# Tuning a nanobody against the Head Tail Connector Protein

A phenylalanine is the landmark of this site on the Head Tail Connector Protein. The starting nanobody gathers both framework and CDR3 residues around its ring, while CDR2 lies across nearby helices.

Target sequence: MSDVVGAVDLETAKKQLRVEYTEDDALITAYIAAATAQCEQICGREIVKRTDSNALCESVDTVPAAVKTWVLLTVTDLYEKRGASESPVATGRRFYDHLLDGYRTF

Starting nanobody: QVQLQESGGGSVQAGGSLKLSCAASGRTSYLKAMGWFRQAPGQDREFVATILSSGMTFYADSVKGRFTISRDNAKNTGYLQMNSLKPEDTAVYYCAALYRRSRYSSEHDEYWGQGTQVTVSS

Every structure and outcome here comes from computer prediction, not from an assay. Residues are numbered sequentially along each chain, not by an antibody scheme. Each trial alters the current lead, which is the best design so far. Swapped residues are always the binder's, and the partners they touch are the target's.

## CDR2 and the helical face

Can I order Leu52 to Tyr, Ser53 to Trp and Met56 to His without losing predicted binding? Leu52 rests on target Gln16, Leu72 and Leu73, Ser53 makes a backbone hydrogen bond with Arg18, and Met56 lies against Lys15 and Gln16.

No, predicted binding drops sharply. The variant cannot be placed reliably on the target, perhaps because three new rings crowd a closely fitted loop.

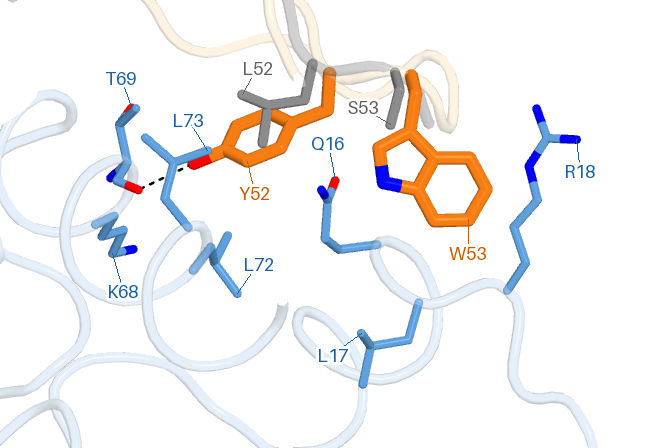
Leu52 to Tyr and Ser53 to Trp near Gln16, Arg18 and Leu72, with old side chains gray, new ones orange and target residues blue. These views use one predicted model apiece and draw its polar contacts as dashes; the description keeps to bonds found in a majority of the models.

Is the computed effect of Ser53 to Thr, Ala96 to Leu and Ser106 to Thr positive, negative or null? These residues meet target Arg18, Phe95 and Lys81, respectively.

Negative. All three contacts survive and Thr106 adds hydrogen bonds to Glu86, though binder His108 leaves target Tyr96. The contacts do not clearly explain the decline.

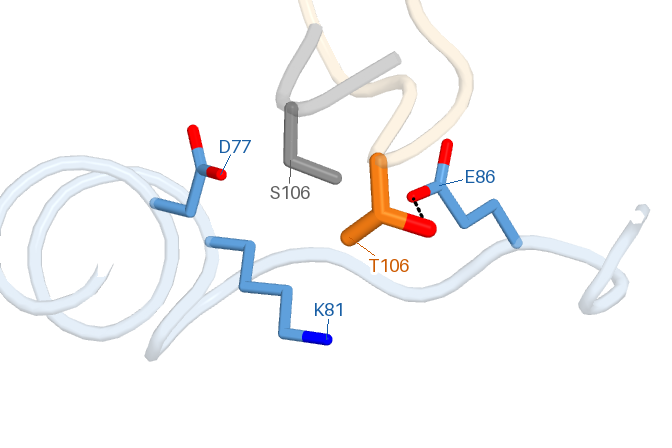
Ser106 to Thr beside target Lys81 and Glu86.

Would you expect Thr50 to Tyr, Ser53 to Val and His108 to Lys to loosen the hold? Thr50 touches target Thr69, Ser53 bonds to Arg18, and His108 leans on Tyr96.

Yes, the modelled hold loosens greatly. Tyr50 reaches Phe95 and Leu99, but the binder shifts, the Arg18 bond goes and Lys108 finds no lasting partner. Binder Arg100 also loses its salt bridge to target Glu80. The large tyrosine may push the surfaces out of register.

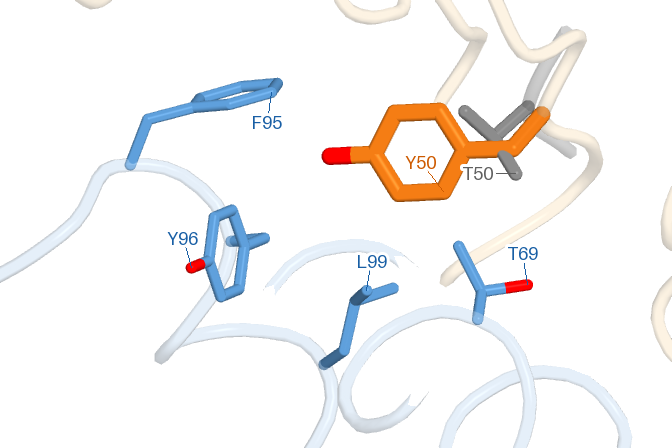
Thr50 to Tyr among target Thr69, Phe95 and Leu99.

With Ser54 to Arg, Tyr59 to Val and Ser106 to Arg, is the variant predicted to hold on as well as before? Ser54 hydrogen-bonds to target Gln16, Tyr59 grazes Ala65, and Ser106 touches Lys81.

No, it is expected to hold less well. Arg54 trades Gln16 for Arg18, which loses its bond with binder Ser53, while Arg106 lies against Lys81 and Glu86. Both arginines have positive neighbors, so repulsion may contribute.

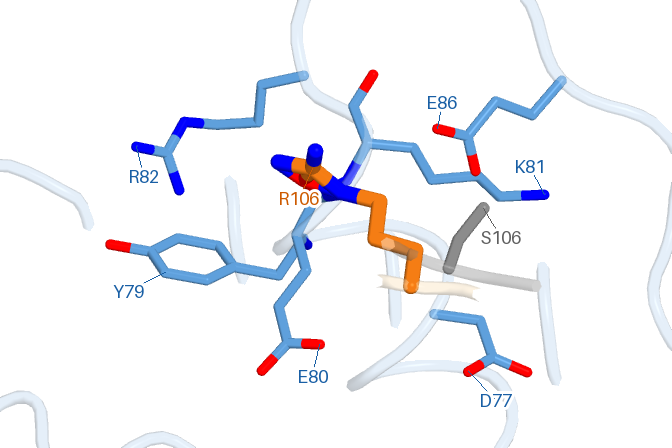
Ser106 to Arg near target Lys81, Arg82 and Glu86.

## Around Phe95 and Tyr96

Suppose we introduce Lys32 to His, Ser54 to His and Leu98 to Trp: what happens to predicted binding? Lys32 forms a salt bridge with target Asp77, Ser54 bonds to Gln16, and Leu98 covers Phe95 and Tyr96.

Predicted binding decreases. His32 offers Asp77 only a hydrogen bond, His54 turns to Arg18, and Trp98 settles against Tyr96 and Leu99. The binder moves, and its framework Phe37 leaves target Phe95. The new contacts apparently do not repay the lost charge pair and altered fit.

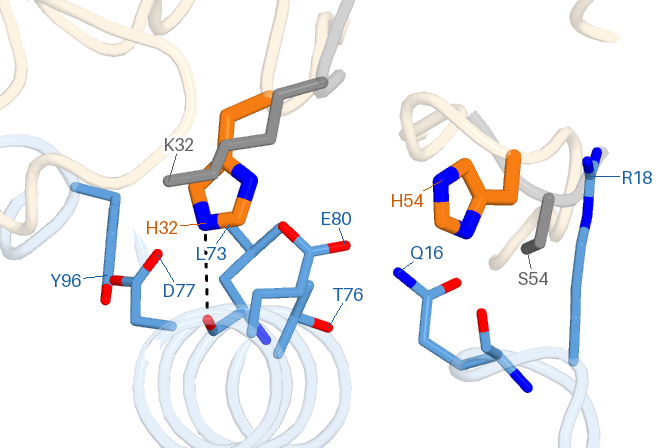
Lys32 to His and Ser54 to His, with target Asp77, Gln16 and Arg18.

Does computed binding rise after Tyr59 to Phe and Glu110 to Trp? Tyr59 only brushes target Ala65, whereas Glu110 pairs with Arg94 and hydrogen-bonds to the backbone from Arg93 to Phe95.

No, it falls in the model. Phe59 remains peripheral, while Trp110 lies on Tyr96 and His98 in a shifted complex. Unlike a carboxylate, an indole cannot accept bonds from backbone amides, which probably costs an anchor.

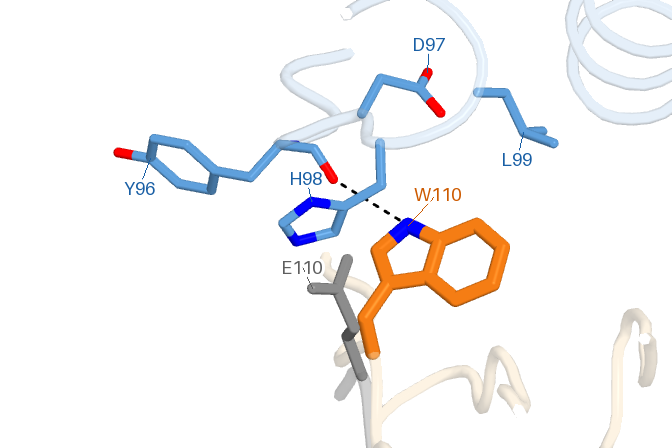
Glu110 to Trp near target Tyr96 and His98, with the old binder laid onto the new pose.

Can I make Ala33 to Arg, Phe58 to Trp and Glu110 to Asp without a predicted loss? Ala33 skims target Leu73 and Phe95, Phe58 sits on Ala65, Lys68 and Leu72, and Glu110 grips the Arg94 stretch.

No, binding is expected to drop steeply, and no dependable complex emerges. Extra bulk at 33 or 58 is a plausible cause, since the swap at 110 preserves the charge.

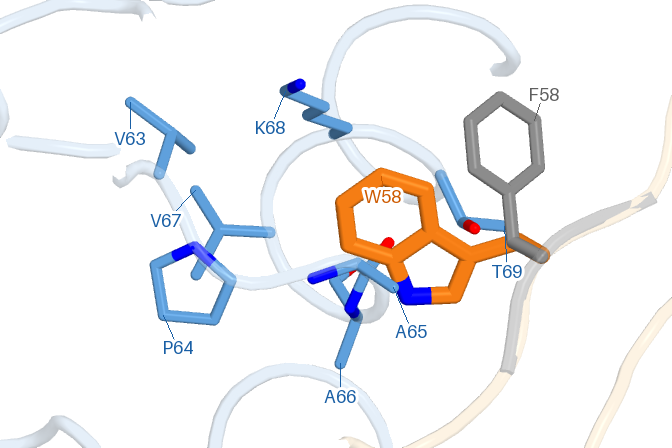
Phe58 to Trp near target Ala65, Lys68 and Thr69, with the variant laid onto the earlier design's pose.

## Beside Gln16 and Leu72

Is the predicted effect of Ser54 to Arg, Met56 to Gln and Phe58 to Ser positive, negative or null? Ser54 bonds to target Gln16, Met56 covers Lys15 and Gln16, and Phe58 lies on Ala65, Lys68 and Leu72.

Strongly negative. Arg54 again approaches the like-charged Arg18, Gln56 hardly reaches the target, and Ser58 replaces ring packing with a hydrogen bond to Thr69. Losing nonpolar cover over the helices probably matters.

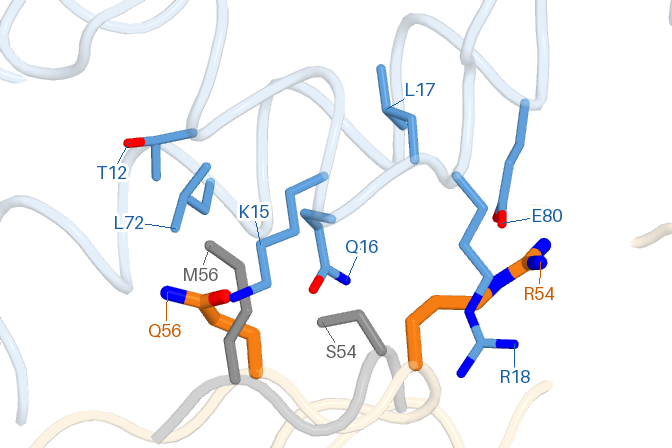
Ser54 to Arg and Met56 to Gln near target Lys15, Gln16 and Arg18.

Would you expect Ser54 to Leu, Phe58 to Tyr and Leu98 to Val to loosen the hold? Ser54 engages target Gln16, Phe58 spans Ala65, Lys68 and Leu72, and Leu98 touches Phe95 and Tyr96.

Yes, the predicted hold loosens a great deal. Leu54 moves to Arg18, which loses its bond with binder Ser53. Tyr58 gives up Lys68, and the shorter Val98 misses Tyr96. Several modest losses may add up.

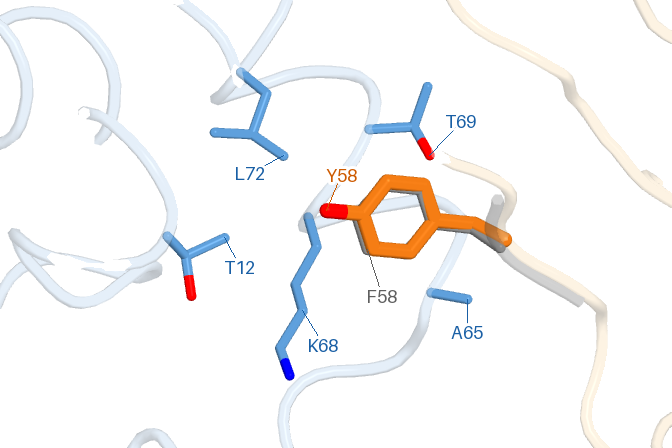
Phe58 to Tyr beside target Ala65, Lys68 and Leu72.

Does the model hold on as well after Ser54 to Pro and Tyr59 to Phe? Ser54 has its hydrogen bond to target Gln16, and Tyr59 is at the fringe by Ala65.

Yes, about as well in the prediction, so the starting design remains the current lead. Pro54 nestles against Gln16 and Arg18 without the hydrogen bond, and Phe59 stays marginal. Compactness may therefore count for more at 54 than the hydroxyl does.

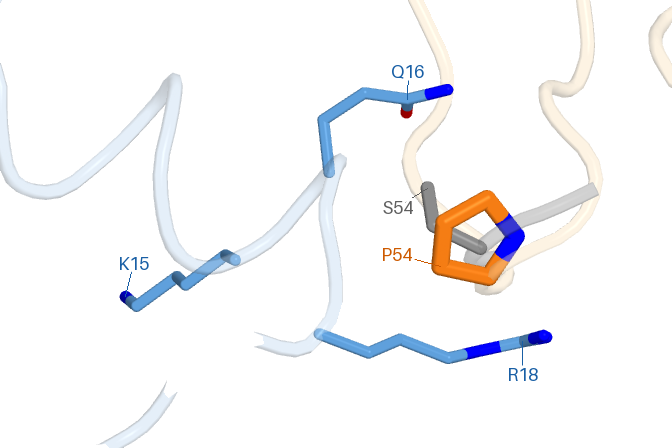
Ser54 to Pro beside target Gln16 and Arg18.

## CDR3, the Arg94 stretch and nearby loops

What happens to predicted binding if we introduce Ala96 to Lys, Arg100 to Asn and Glu110 to Thr? Ala96 touches target Phe95, while Arg100 and Glu110 form salt bridges with Glu80 and Arg94.

Predicted binding decreases sharply, with no trustworthy placement. Removing both charge pairs while putting a lysine beside an aromatic ring is a likely explanation.

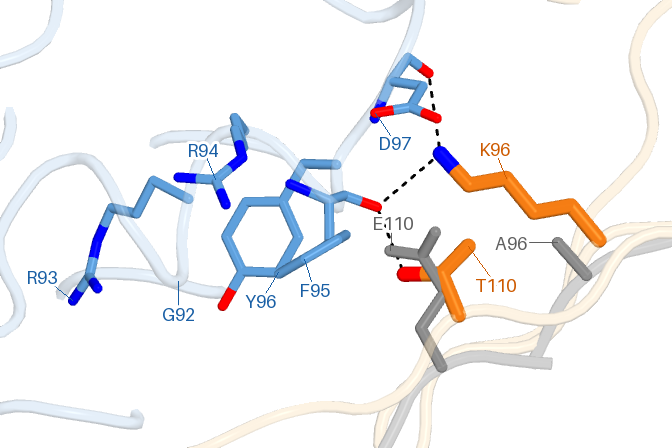
Glu110 to Thr and Ala96 to Lys near target Arg94 and Phe95.

Does computed binding rise after Met34 to Glu, Arg101 to Pro and Glu110 to Asp? Met34 grazes target Phe95, Arg101 has no regular partner, and Glu110 holds Arg94 and the adjoining backbone.

Yes, it rises in the model, and all three swaps enter the current lead. Asp110 keeps the salt bridge and the backbone bonds to Arg94 and Phe95, while Glu34 and Pro101 add no contacts. Proline might stiffen CDR3, but the contacts do not account for the gain. Asp110 was also in the variant with Arg33 and Trp58, which points to those swaps as the trouble there.

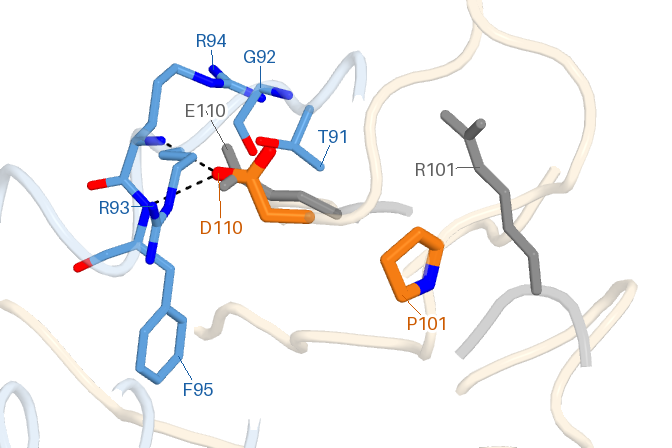
Glu110 to Asp and Arg101 to Pro, with target Arg93, Arg94 and Phe95.

Can I order Leu52 to Tyr, Met56 to Leu and Asp109 to Asn without losing predicted binding? Leu52 now touches target Gln16 and Leu73, Met56 covers Lys15 and Gln16, and Asp109 skirts Thr91 and Gly92.

No, predicted binding drops heavily. Tyr52 adds Leu72 and a hydrogen bond to the Thr69 backbone, but Leu56 loses Lys15 and Asn109 has no steady partner. The contacts leave the size of the drop unexplained, though both trials with Tyr52 and a replaced Met56 fare poorly.

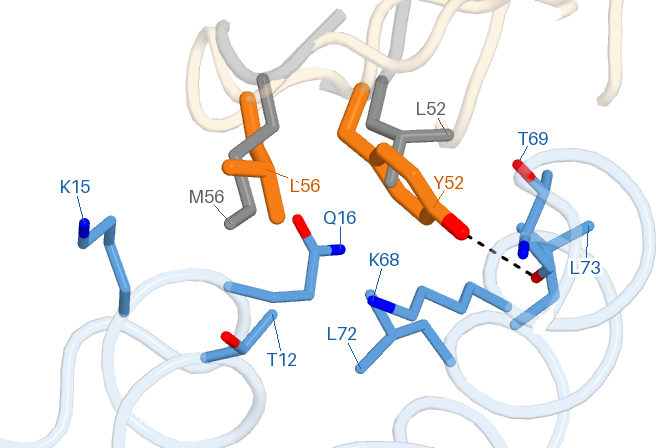
Leu52 to Tyr and Met56 to Leu near target Lys15, Gln16, Thr69 and Leu72.

Is the modelled effect of Ser53 to Thr, Ser105 to Ala and Asp110 to Gly positive, negative or null? Ser53 bonds to target Arg18, Ser105 lacks a consistent contact, and Asp110 holds Arg94 and Phe95.

Strongly negative, and the binder's position becomes uncertain. Glycine removes the carboxylate anchor, the likeliest cause, although Thr53 also appears in an earlier losing trial.

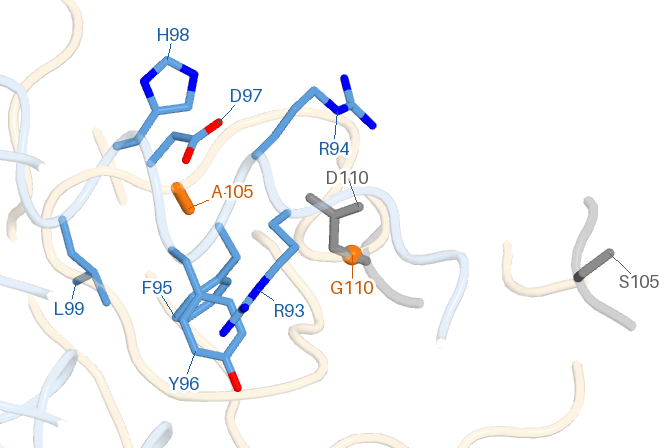
Asp110 to Gly near target Arg94 and Phe95, with the variant laid onto the earlier design's pose.

## The polar edges near Glu80 and Arg18

Would you expect Lys32 to Arg and Thr50 to Ser to loosen the hold? Lys32 pairs with target Asp77, bonds to Tyr96 and touches Leu73 and Thr76, while Thr50 rests on Thr69.

No, the predicted hold tightens, and both swaps join the current lead. Arg32 bridges to both Asp77 and Glu80, and Ser50 hydrogen-bonds to Thr69. The broad guanidinium group seems suited to neighboring acids, but either swap could supply the gain.

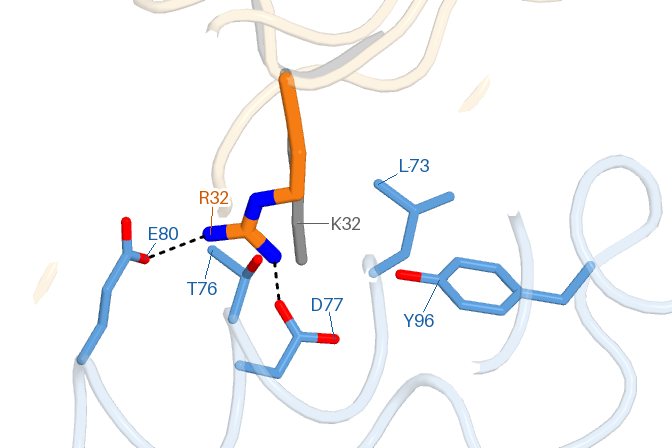
Lys32 to Arg facing target Asp77 and Glu80.

With Ser54 to Arg, Asp109 to Pro and Asp110 to Leu, is the variant predicted to hold on as well? Ser54 bonds to target Gln16, Asp109 brushes Arg93, and Asp110 now bonds to the Phe95 backbone.

No, the computed hold is far weaker. Leu110 touches Arg94 and Phe95 but loses the hydrogen bond, and Pro109 has no stable contact. Arg54, still close to Arg18, pairs with Glu80 while binder Arg32 loses that partner, so the new salt bridge may merely replace an existing one.

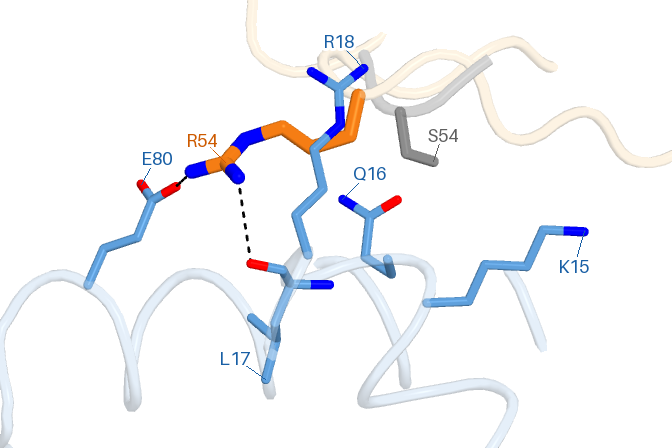
Ser54 to Arg near target Gln16, Arg18 and Glu80.

Suppose we introduce Glu34 to Val, Ser53 to Asp and Tyr59 to Phe: what happens to predicted binding? Glu34 and Tyr59 only graze target Phe95 and Ala65, and Ser53 has its backbone bond with Arg18.

Predicted binding increases, and all three swaps are kept. Asp53 retains the Arg18 bond and adds one to Gln16, plausibly suiting this positively charged edge. Val34 and Phe59 hardly touch the target, though valine may fit the nanobody's core better than glutamate. No single swap can be credited.

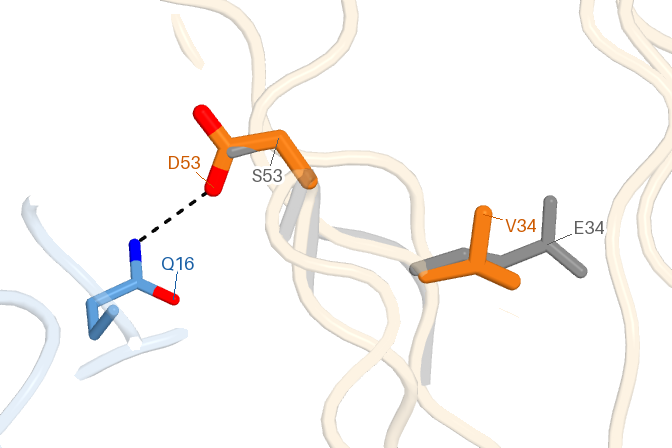
Ser53 to Asp and Glu34 to Val, with target Gln16.

## What the target asks of a binder

The best design overall carries Arg32, Val34, Ser50, Asp53, Phe59, Pro101 and Asp110. Its predicted binding is far better than the start's, and its interface is modelled with confidence.

Final nanobody: QVQLQESGGGSVQAGGSLKLSCAASGRTSYLRAVGWFRQAPGQDREFVASILDSGMTFFADSVKGRFTISRDNAKNTGYLQMNSLKPEDTAVYYCAALYRPSRYSSEHDDYWGQGTQVTVSS

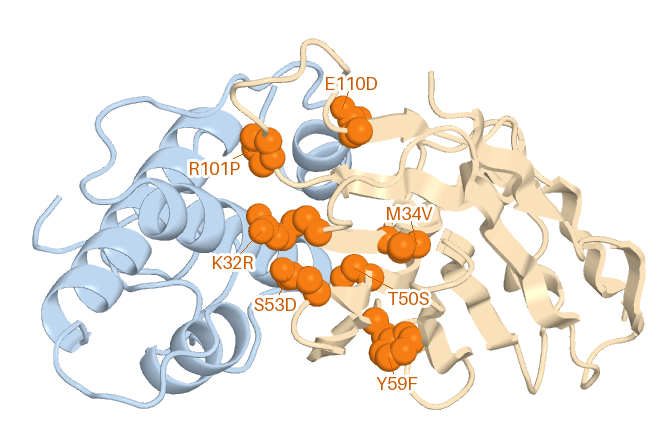
The final complex, with the target pale blue, the binder pale orange and side chains that differ from the start as orange spheres.

The predictions favor close nonpolar packing: binder Ala96, Leu98 and Trp112 around target Phe95, Phe37 and Phe47 against Leu99, and Leu52, Met56 and Phe58 across the helices bearing Gln16 and Leu72. Around that core they favor an acid at binder 110 for the Arg94 and Phe95 backbone, arginines at 32 and 100 facing target Glu80, a small hydroxyl side chain at 50 for Thr69, and Asp53 with a compact residue at 54 beside Gln16 and Arg18.

They disfavor larger rings in CDR2, positive charge next to target Arg18, and removal of the acid at 110. Because the swaps come in groups, these preferences are inferences, and extra contacts alone often fail to improve predicted binding.